Biochemist: The target is UPF0122 protein SAMN02746064_00083 from Eubacteriaceae, a member of an uncharacterized protein family, and the chain shown may be only one domain of it. The binder is a nanobody, a single antibody domain. Both are numbered sequentially along the chains shown, so antibody numbering schemes don't apply.
Target sequence: MDKFFEIPILYDYYGDFLTDKQKQAIYFYYNLNYSLAEIGEKMGITRQGVRDTLVRSEEALYNFEEKLKLVEKFNRINKVISDSITGLKKAQDHISDRIAVDEIKKVQAELEGLLEEN
Starting binder, the first parent sequence: EVQLLESGGGLVQAGDSLRLSCAASGRTSVIKIYGWFRQAPGKEREFVAAIRWKGGNTYYADSVKGRFTISRDNAKNTVYLQMNSLKPEDTAIYYCAAATNYLGPSVVKPSAYNYWGQGTQVTVSS

Here is the predicted structure of the unmutated complex.
Amino acid sequence: MDKFFEIPILYDYYGDFLTDKQKQAIYFYYNLNYSLAEIGEKMGITRQGVRDTLVRSEEALYNFEEKLKLVEKFNRINKVISDSITGLKKAQDHISDRIAVDEIKKVQAELEGLLEEN
Amino acid sequence: EVQLLESGGGLVQAGDSLRLSCAASGRTSVIKIYGWFRQAPGKEREFVAAIRWKGGNTYYADSVKGRFTISRDNAKNTVYLQMNSLKPEDTAIYYCAAATNYLGPSVVKPSAYNYWGQGTQVTVSS
């Protein structure tokens, strides 16, 4: 269950550290939803060979995150940014000073820019 | 700011198909994932399907697997839900939702989504 949701995210961050065959197997399985038999046919290997490749690739992706924690860090950062944007929007509803509102909007735009980059 | 507008709901008969659309506007580049949720009368809002914007990966509730297909049109910033072989149990208000974060297993949780549409009614009569 958790791998089905997690591996595509890890692949976005760490996929370039995998071999070409590992990248191909992950992409076919998780992005294109091919069966192990279909992947074996496309890659010229057995169904078990595909399974073994996927297991090694998944393990590598989890090991990268265990060491580097980029997904965890950006999730935390993005949550704080999103909550901050929401809080600033709520605060604007109670402020009539146009100069103050303009400054708040500048900060909101900067925070939205960070969300786009992450 | 992101706004989501659902369309395509209606009254259909069991076995029919229906296609919902969710048009996203505003600063949509902050969105990582789009989801469809539904709420039947007297029930909690439940997960239907989701699609990751970057990778296009899709996720489905068990109750709709094989019958519903979520898809996207990157150029139009639009997400679709193709609903085939509709059953009376599919009757609900369908909501489009969007999140600014990677969700992992939380993709099925309404509380993980930052933006919501107003919903579109789907009614399946027997």

Structural biologist: The site is mostly helical. One part, around F4, F5, P8 and I9, is greasy and aromatic, with D12 close by. Y30 and N31 border it, N75, N78 and S82 add a polar stretch, and E112 and E116 form an acidic end beside L115. The structures are models, and every verdict on binding is a prediction computed from them, not a measurement.

Biochemist: Trial 1 is Y59->N/P105->M. In the binder, Y59 in CDR2 packs against target F4 and F5, and P105 in CDR3 also rests on F5. What happens?

Structural biologist: The double mutant underperforms in silico by a wide margin, so the parent sequence stays. N59 hydrogen-bonds to target D2 and still touches F5 but loses F4, while M105 has no steady contact. Probably the small, polar asparagine is a poor substitute for an aromatic ring here, though M105 may share the blame.

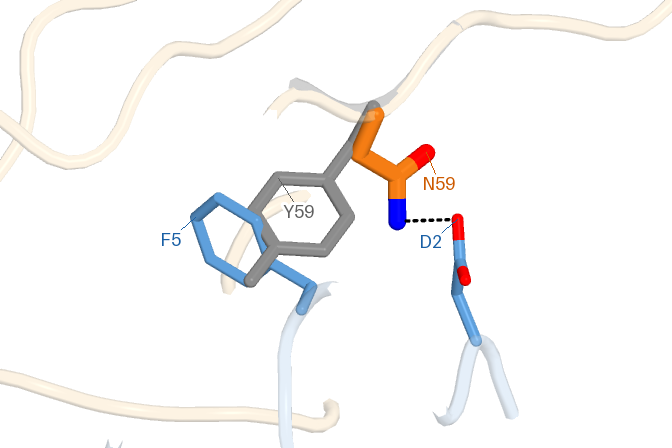
Close-up of Y59->N, with the old side chain in gray, the new one in orange and target residues D2 and F5 in blue; the old binder is laid onto the new pose. Each close-up shows one of several predicted models, with close polar atoms joined by dashes; the text goes by what most predictions agree on, which may be fewer bonds.

Biochemist: Trial 2 takes that same parent and makes V30->Y/N57->K. V30 in CDR1 packs on target L115 and E116. N57 in CDR2 packs on P8 and hydrogen-bonds to N31 and to the backbone of Y30.

Structural biologist: It underperforms the parent in silico, which is kept. Yet the contacts look richer: Y30 of the binder adds packing and a hydrogen bond to E112, and K57 reaches F4, P8, Y30, N31 and N33. One possible cost is setting lysine's positive charge among uncharged residues, but the pair can't be separated.

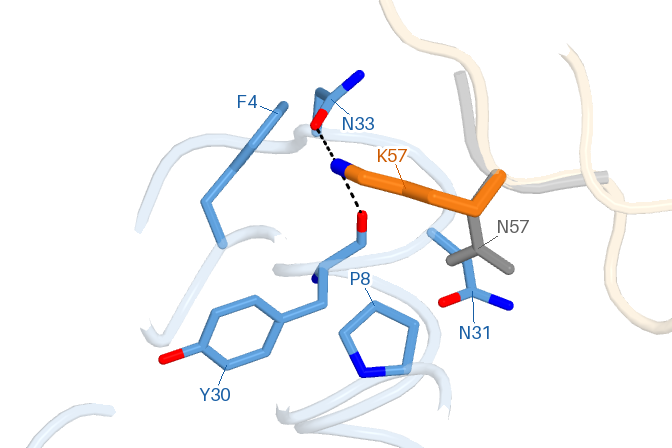
Close-up of N57->K with target residues F4, P8, Y30, N31 and N33.

Biochemist: Trial 3 is V30->S/P105->S/V108->P. V30 and P105 have the contacts we've described, and V108 has no steady one.

Structural biologist: This one performs about level with the parent in silico, so nothing is carried forward. S30 still packs on L115 and E116, S105 only grazes D2 and F5, and P108 stays out of contact. E1 and T100 lose some contacts as well. Serine's small side chain seems tolerable at position 30, at least in this combination.

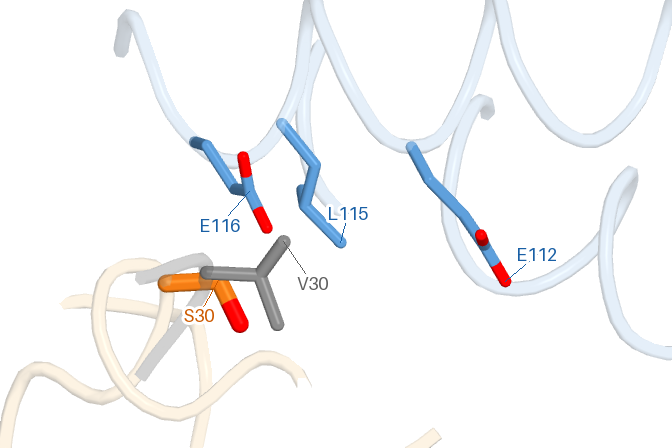
Close-up of V30->S with target residues E112, L115 and E116.

Biochemist: Trial 4 is all CDR3: T100->V/N101->I/V107->L. T100 hydrogen-bonds to target S82 and packs on L115, N101 packs on N75 and hydrogen-bonds to its backbone, and V107 packs on F5.

Structural biologist: The triple mutant outperforms the parent in silico and becomes the new parent sequence. V100 gives up the S82 hydrogen bond and merely brushes N78 and S82. I101 packs on N75 and N78, L107 stays on F5, and Y59 gains a hydrogen bond to the backbone of F4. Added greasy surface may outweigh the lost polar contacts, but no single mutation can be credited.

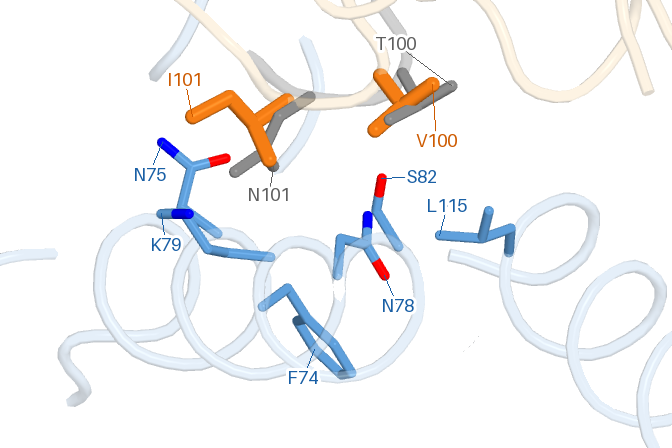
Close-up of T100->V and N101->I with target residues F74, N75, N78, K79, S82 and L115.

Biochemist: On that new parent, trial 5 makes S29->N/V30->N/Y59->L. S29 packs on target E116 and hydrogen-bonds to it, V30 covers L115 and E116, and Y59 holds F4 and F5.

Structural biologist: It underperforms by a large margin in silico, and the parent remains. The model doesn't settle on a trustworthy pose, so there are no new contacts to interpret. Leucine is greasy but lacks tyrosine's ring and hydroxyl, which may matter, although the two asparagines could be equally responsible.

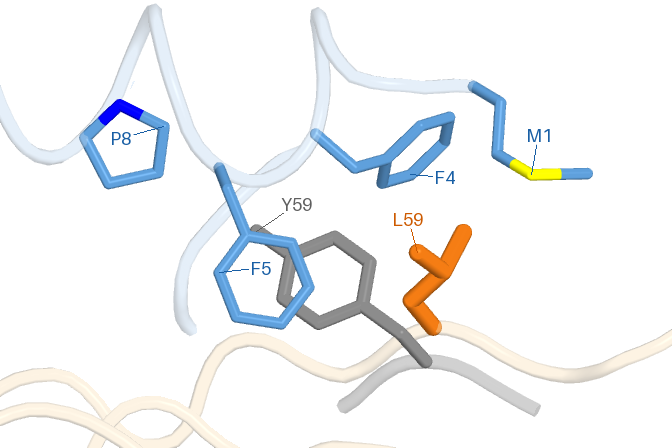
Close-up of Y59->L with target residues M1, F4, F5 and P8.

Biochemist: Trial 6 stays in CDR2 with T58->M/Y59->T. T58 makes no steady contact, while Y59 is still on F4 and F5.

Structural biologist: Again the variant underperforms in silico by a lot, and the parent is unchanged. M58 just grazes D2 and F5. T59 packs on F5 and hydrogen-bonds to D2 but loses both its packing on F4 and its hydrogen bond to that residue's backbone. Threonine is probably too small to replace the aromatic ring, with the caveat that M58 came along.

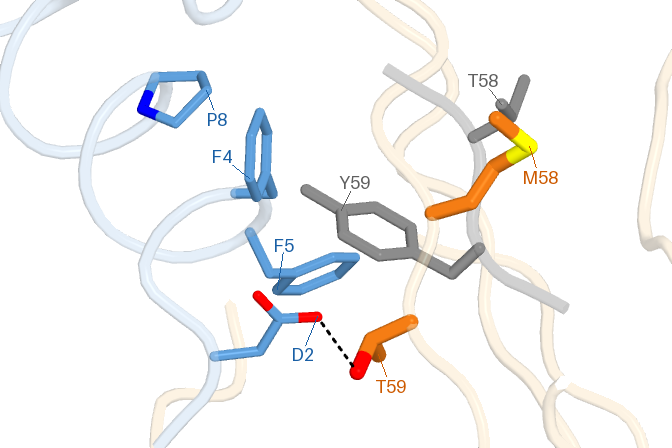
Close-up of T58->M and Y59->T with target residues D2, F4, F5 and P8.

Biochemist: Trial 7 is Y102->F/P105->T. Y102 packs on target I9 and Y13, and its backbone hydrogen-bonds to N75. P105 is on F5.

Structural biologist: It falls far short of the parent in silico, so the parent stands. F102 keeps I9 but loses Y13 and the backbone hydrogen bond to N75, while T105 remains on F5. K32 and I101 pick up contacts elsewhere. The missing backbone bond may contribute, but the contacts don't fully explain so large a drop.

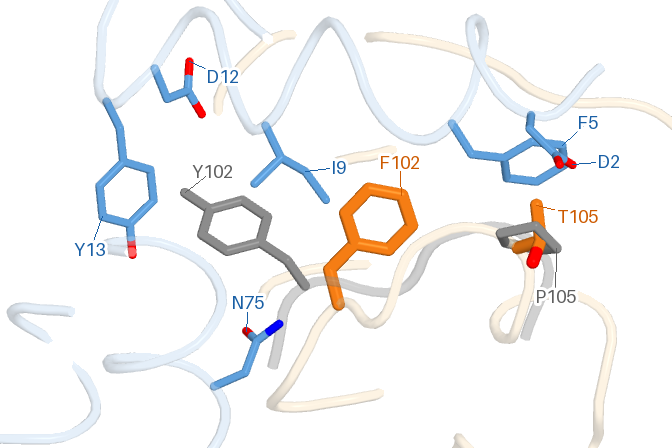
Close-up of Y102->F and P105->T with target residues D2, F5, I9, D12, Y13 and N75.

Biochemist: Trial 8 returns to CDR1 with S29->R/V30->S. S29 touches E116, and V30 touches L115 and E116.

Structural biologist: This pair outperforms the parent in silico and is carried forward. R29 packs on E116 and forms a salt bridge with it, and S30 keeps the contacts valine had. The backbone of V100 also gains a hydrogen bond to N78. A positive charge facing an acidic patch is the likely benefit, though R29 wasn't tested without S30.

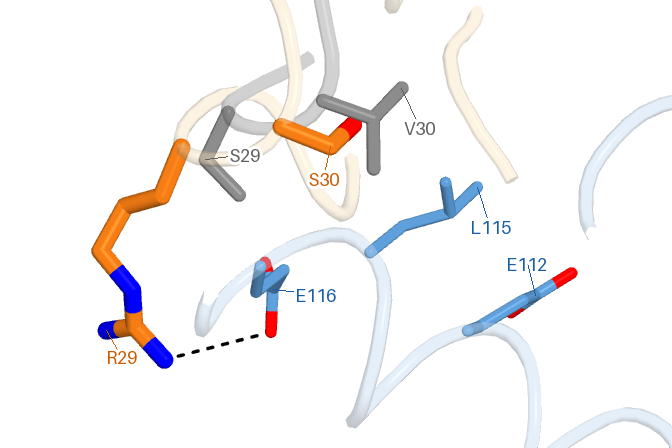
Close-up of S29->R and V30->S with target residues E112, L115 and E116.

Biochemist: Trial 9 tests R29->E/Y59->N/Y102->N on this new parent. R29 pairs with E116, Y59 sits on F4 and F5, and Y102 packs on I9 and Y13, with its backbone bonded to N75.

Structural biologist: The triple mutant underperforms in silico, and by a large margin, leaving the parent in place. E29 puts a negative charge near negative E116, N59 keeps only F5, and N102 keeps I9 and the backbone bond but not Y13. Charge repulsion at position 29 is a plausible part of the loss, but its share is unknown.

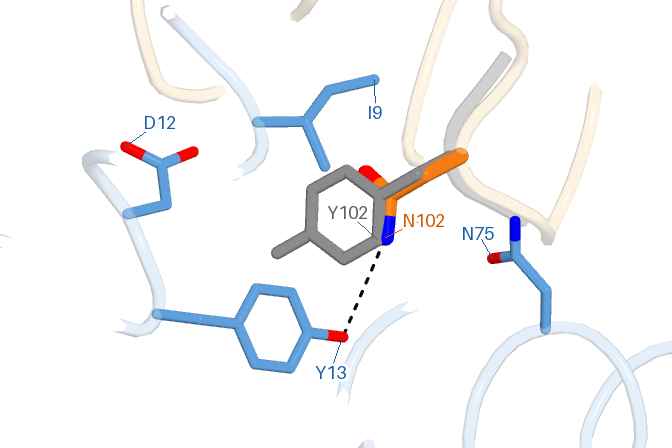
Close-up of Y102->N with target residues I9, D12, Y13 and N75.

Biochemist: Trial 10 is L103->A/G104->L. Both old residues touch the target only lightly: L103 at I9, G104 at F5 and I9.

Structural biologist: It underperforms the parent heavily in silico and is set aside. A103 just grazes N75, while L104 packs on F5, E6 and I9. Meanwhile G55 and N57 lose their hydrogen bonds to N31, and P105 moves from F5 to M1. Leucine's bulk may disturb its surroundings more than its new packing repays.

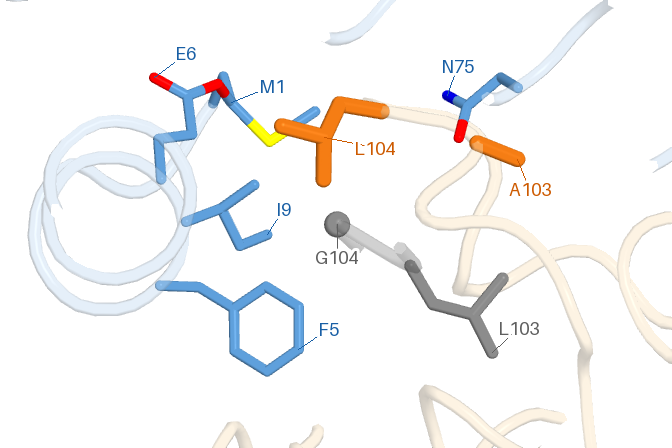
Close-up of L103->A and G104->L with target residues M1, F5, E6, I9 and N75.

Biochemist: Trial 11 has G104->L again, now with Y115->F. G104 is as before, and Y115 has no steady target contact.

Structural biologist: The result is another large in silico deficit, with no change of parent. L104 packs on E6, I9 and V71, and F115 touches nothing steadily. At the far end, E1 loses its salt bridge with K89 and its backbone hydrogen bond to E112. Bulk at 104 is again a suspect, though Y115->F isn't cleared.

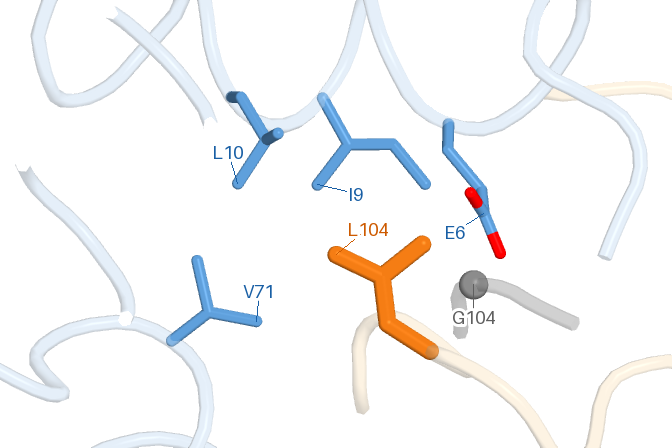
Close-up of G104->L with target residues E6, I9, L10 and V71; the old binder is laid onto the new pose.

Biochemist: Trial 12 is N57->F/L107->T/N114->S. N57 packs on P8 and hydrogen-bonds to N31 and the Y30 backbone, L107 packs on F5, and N114 hydrogen-bonds to S82.

Structural biologist: It underperforms in silico, and the parent holds. F57 packs broadly on P8, Y11, Y27, Y30 and N31, T107 stays on F5, and S114 only skims S82. Phenylalanine's side chain can't make the hydrogen bonds asparagine made, a likely cost, but three changes are mixed here.

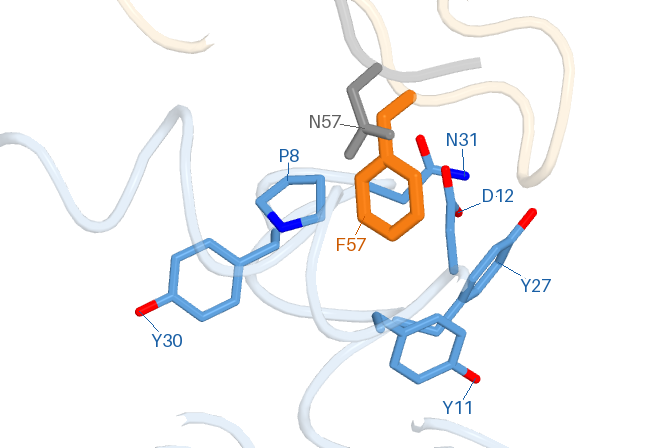
Close-up of N57->F with target residues P8, Y11, D12, Y27, Y30 and N31.

Biochemist: Trial 13 is Y102->D/L103->A. Y102 contacts I9, Y13 and, through its backbone, N75. L103 barely meets I9.

Structural biologist: The pair outperforms the parent in silico and replaces it. D102 still packs on I9 and keeps the backbone bond to N75, but loses Y13 and sits near D12, which has the same charge. A103 has no steady contact, and V108 now packs on F5. These contacts don't explain the gain; the like charges would, if anything, suggest the opposite.

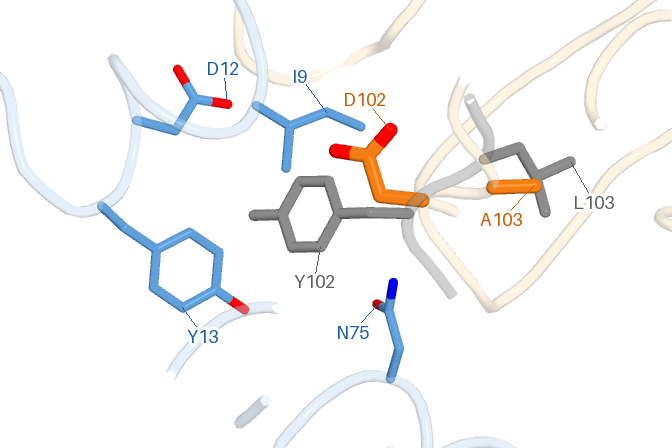
Close-up of Y102->D and L103->A with target residues I9, D12, Y13 and N75.

Biochemist: With D102 and A103 in the parent, trial 14 makes K32->T/K54->R. K32 hydrogen-bonds to the backbone of N118, and K54 packs on D12.

Structural biologist: It underperforms the parent in silico and isn't adopted. T32 loses steady contact, whereas R54 still packs on D12. The shorter, uncharged threonine is the more visible loss, but the two weren't tried apart.

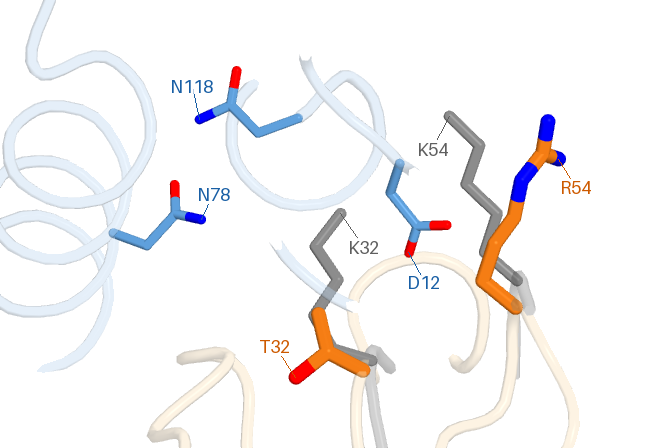
Close-up of K32->T and K54->R with target residues D12, N78 and N118.

Biochemist: Trial 15 is G55->W/Y59->F/G104->S. The backbone of G55 hydrogen-bonds to N31, Y59 holds F4 and F5, and G104 brushes F5 and I9.

Structural biologist: This combination underperforms in silico, so the parent survives. W55 packs on P8, Y11, D12, Y30 and N31 and hydrogen-bonds to D12. F59 touches D2 and F5, and S104 hydrogen-bonds to E6. However, the whole pose shifts, and R27, R52 and N57 each lose a contact. Tryptophan's size may force that shift, though this is only an inference.

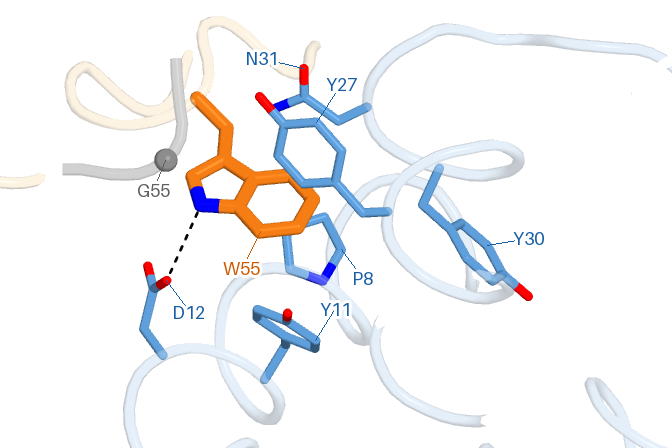
Close-up of G55->W with target residues P8, Y11, D12, Y27, Y30 and N31.

Biochemist: Trial 16 is S30->R/R52->P. S30 packs on L115 and E116. R52 packs on P8 and I9 and forms a salt bridge with D12.

Structural biologist: It underperforms by a large margin in silico, and the parent is retained. The model gives no pose firm enough to read contacts from. Proline can't carry the positive charge that paired with D12, a probable loss, but the effect of R30 remains unknown.

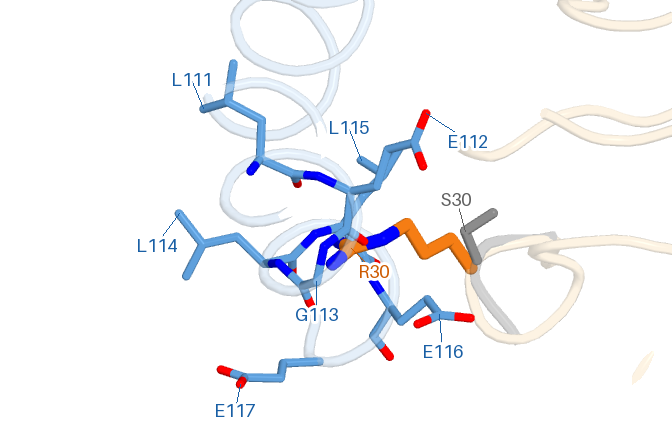
Close-up of S30->R with target residues L111, E112, G113, L114, L115, E116 and E117; the variant is laid onto the earlier design's pose.

Biochemist: So which sequence finishes on top?

Structural biologist: The one from trial 13, which outperforms the starting binder by a large margin in silico. It carries S29->R, V30->S, T100->V, N101->I, Y102->D, L103->A and V107->L.
Final binder: EVQLLESGGGLVQAGDSLRLSCAASGRTRSIKIYGWFRQAPGKEREFVAAIRWKGGNTYYADSVKGRFTISRDNAKNTVYLQMNSLKPEDTAIYYCAAAVIDAGPSLVKPSAYNYWGQGTQVTVSS

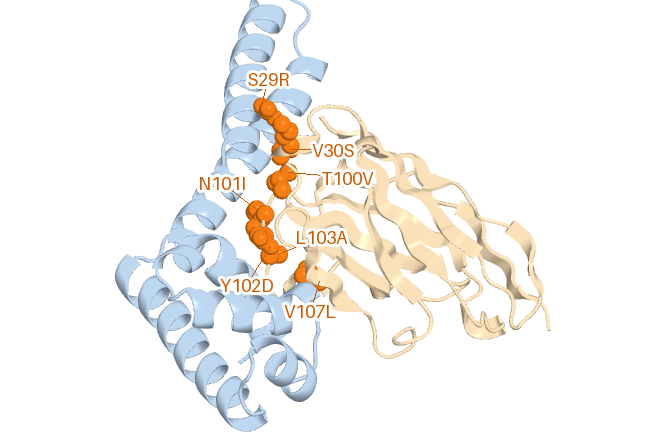
The whole final complex, with the target in pale blue, the binder in pale orange and the side chains that differ from the start as orange spheres.

Biochemist: What does this target want from a binder?

Structural biologist: The predictions favor four things. First, an aromatic residue with a hydroxyl at 59, facing F4 and F5: asparagine, leucine, threonine and phenylalanine all appear only in losing combinations, though never alone.

Second, positive charge toward the acids. R27 and R29 face E112 and E116, and R52 faces D12. Glutamate at 29 and proline at 52 both occur in variants that lose heavily. Position 30 accepts a small serine.

Third, greasy CDR3 side chains at 100, 101 and 107, which arrived together in a winning trial, with I101 over N75 and N78 and L107 on F5. Aspartate at 102 is favored alongside A103, for reasons the contacts leave open, so it's no general rule.

Fourth, asparagine at 57, for its hydrogen bonds near Y30 and N31. Lysine and phenylalanine there gain packing, yet their variants still lose.

As for what to avoid, be wary of bulk at the glycines: leucine at 104 and tryptophan at 55 add contacts in variants that underperform. More contact isn't automatically better. Most of these mutations were tested in groups, so single changes would be the best next check, and only experiments can show whether any of these designs binds.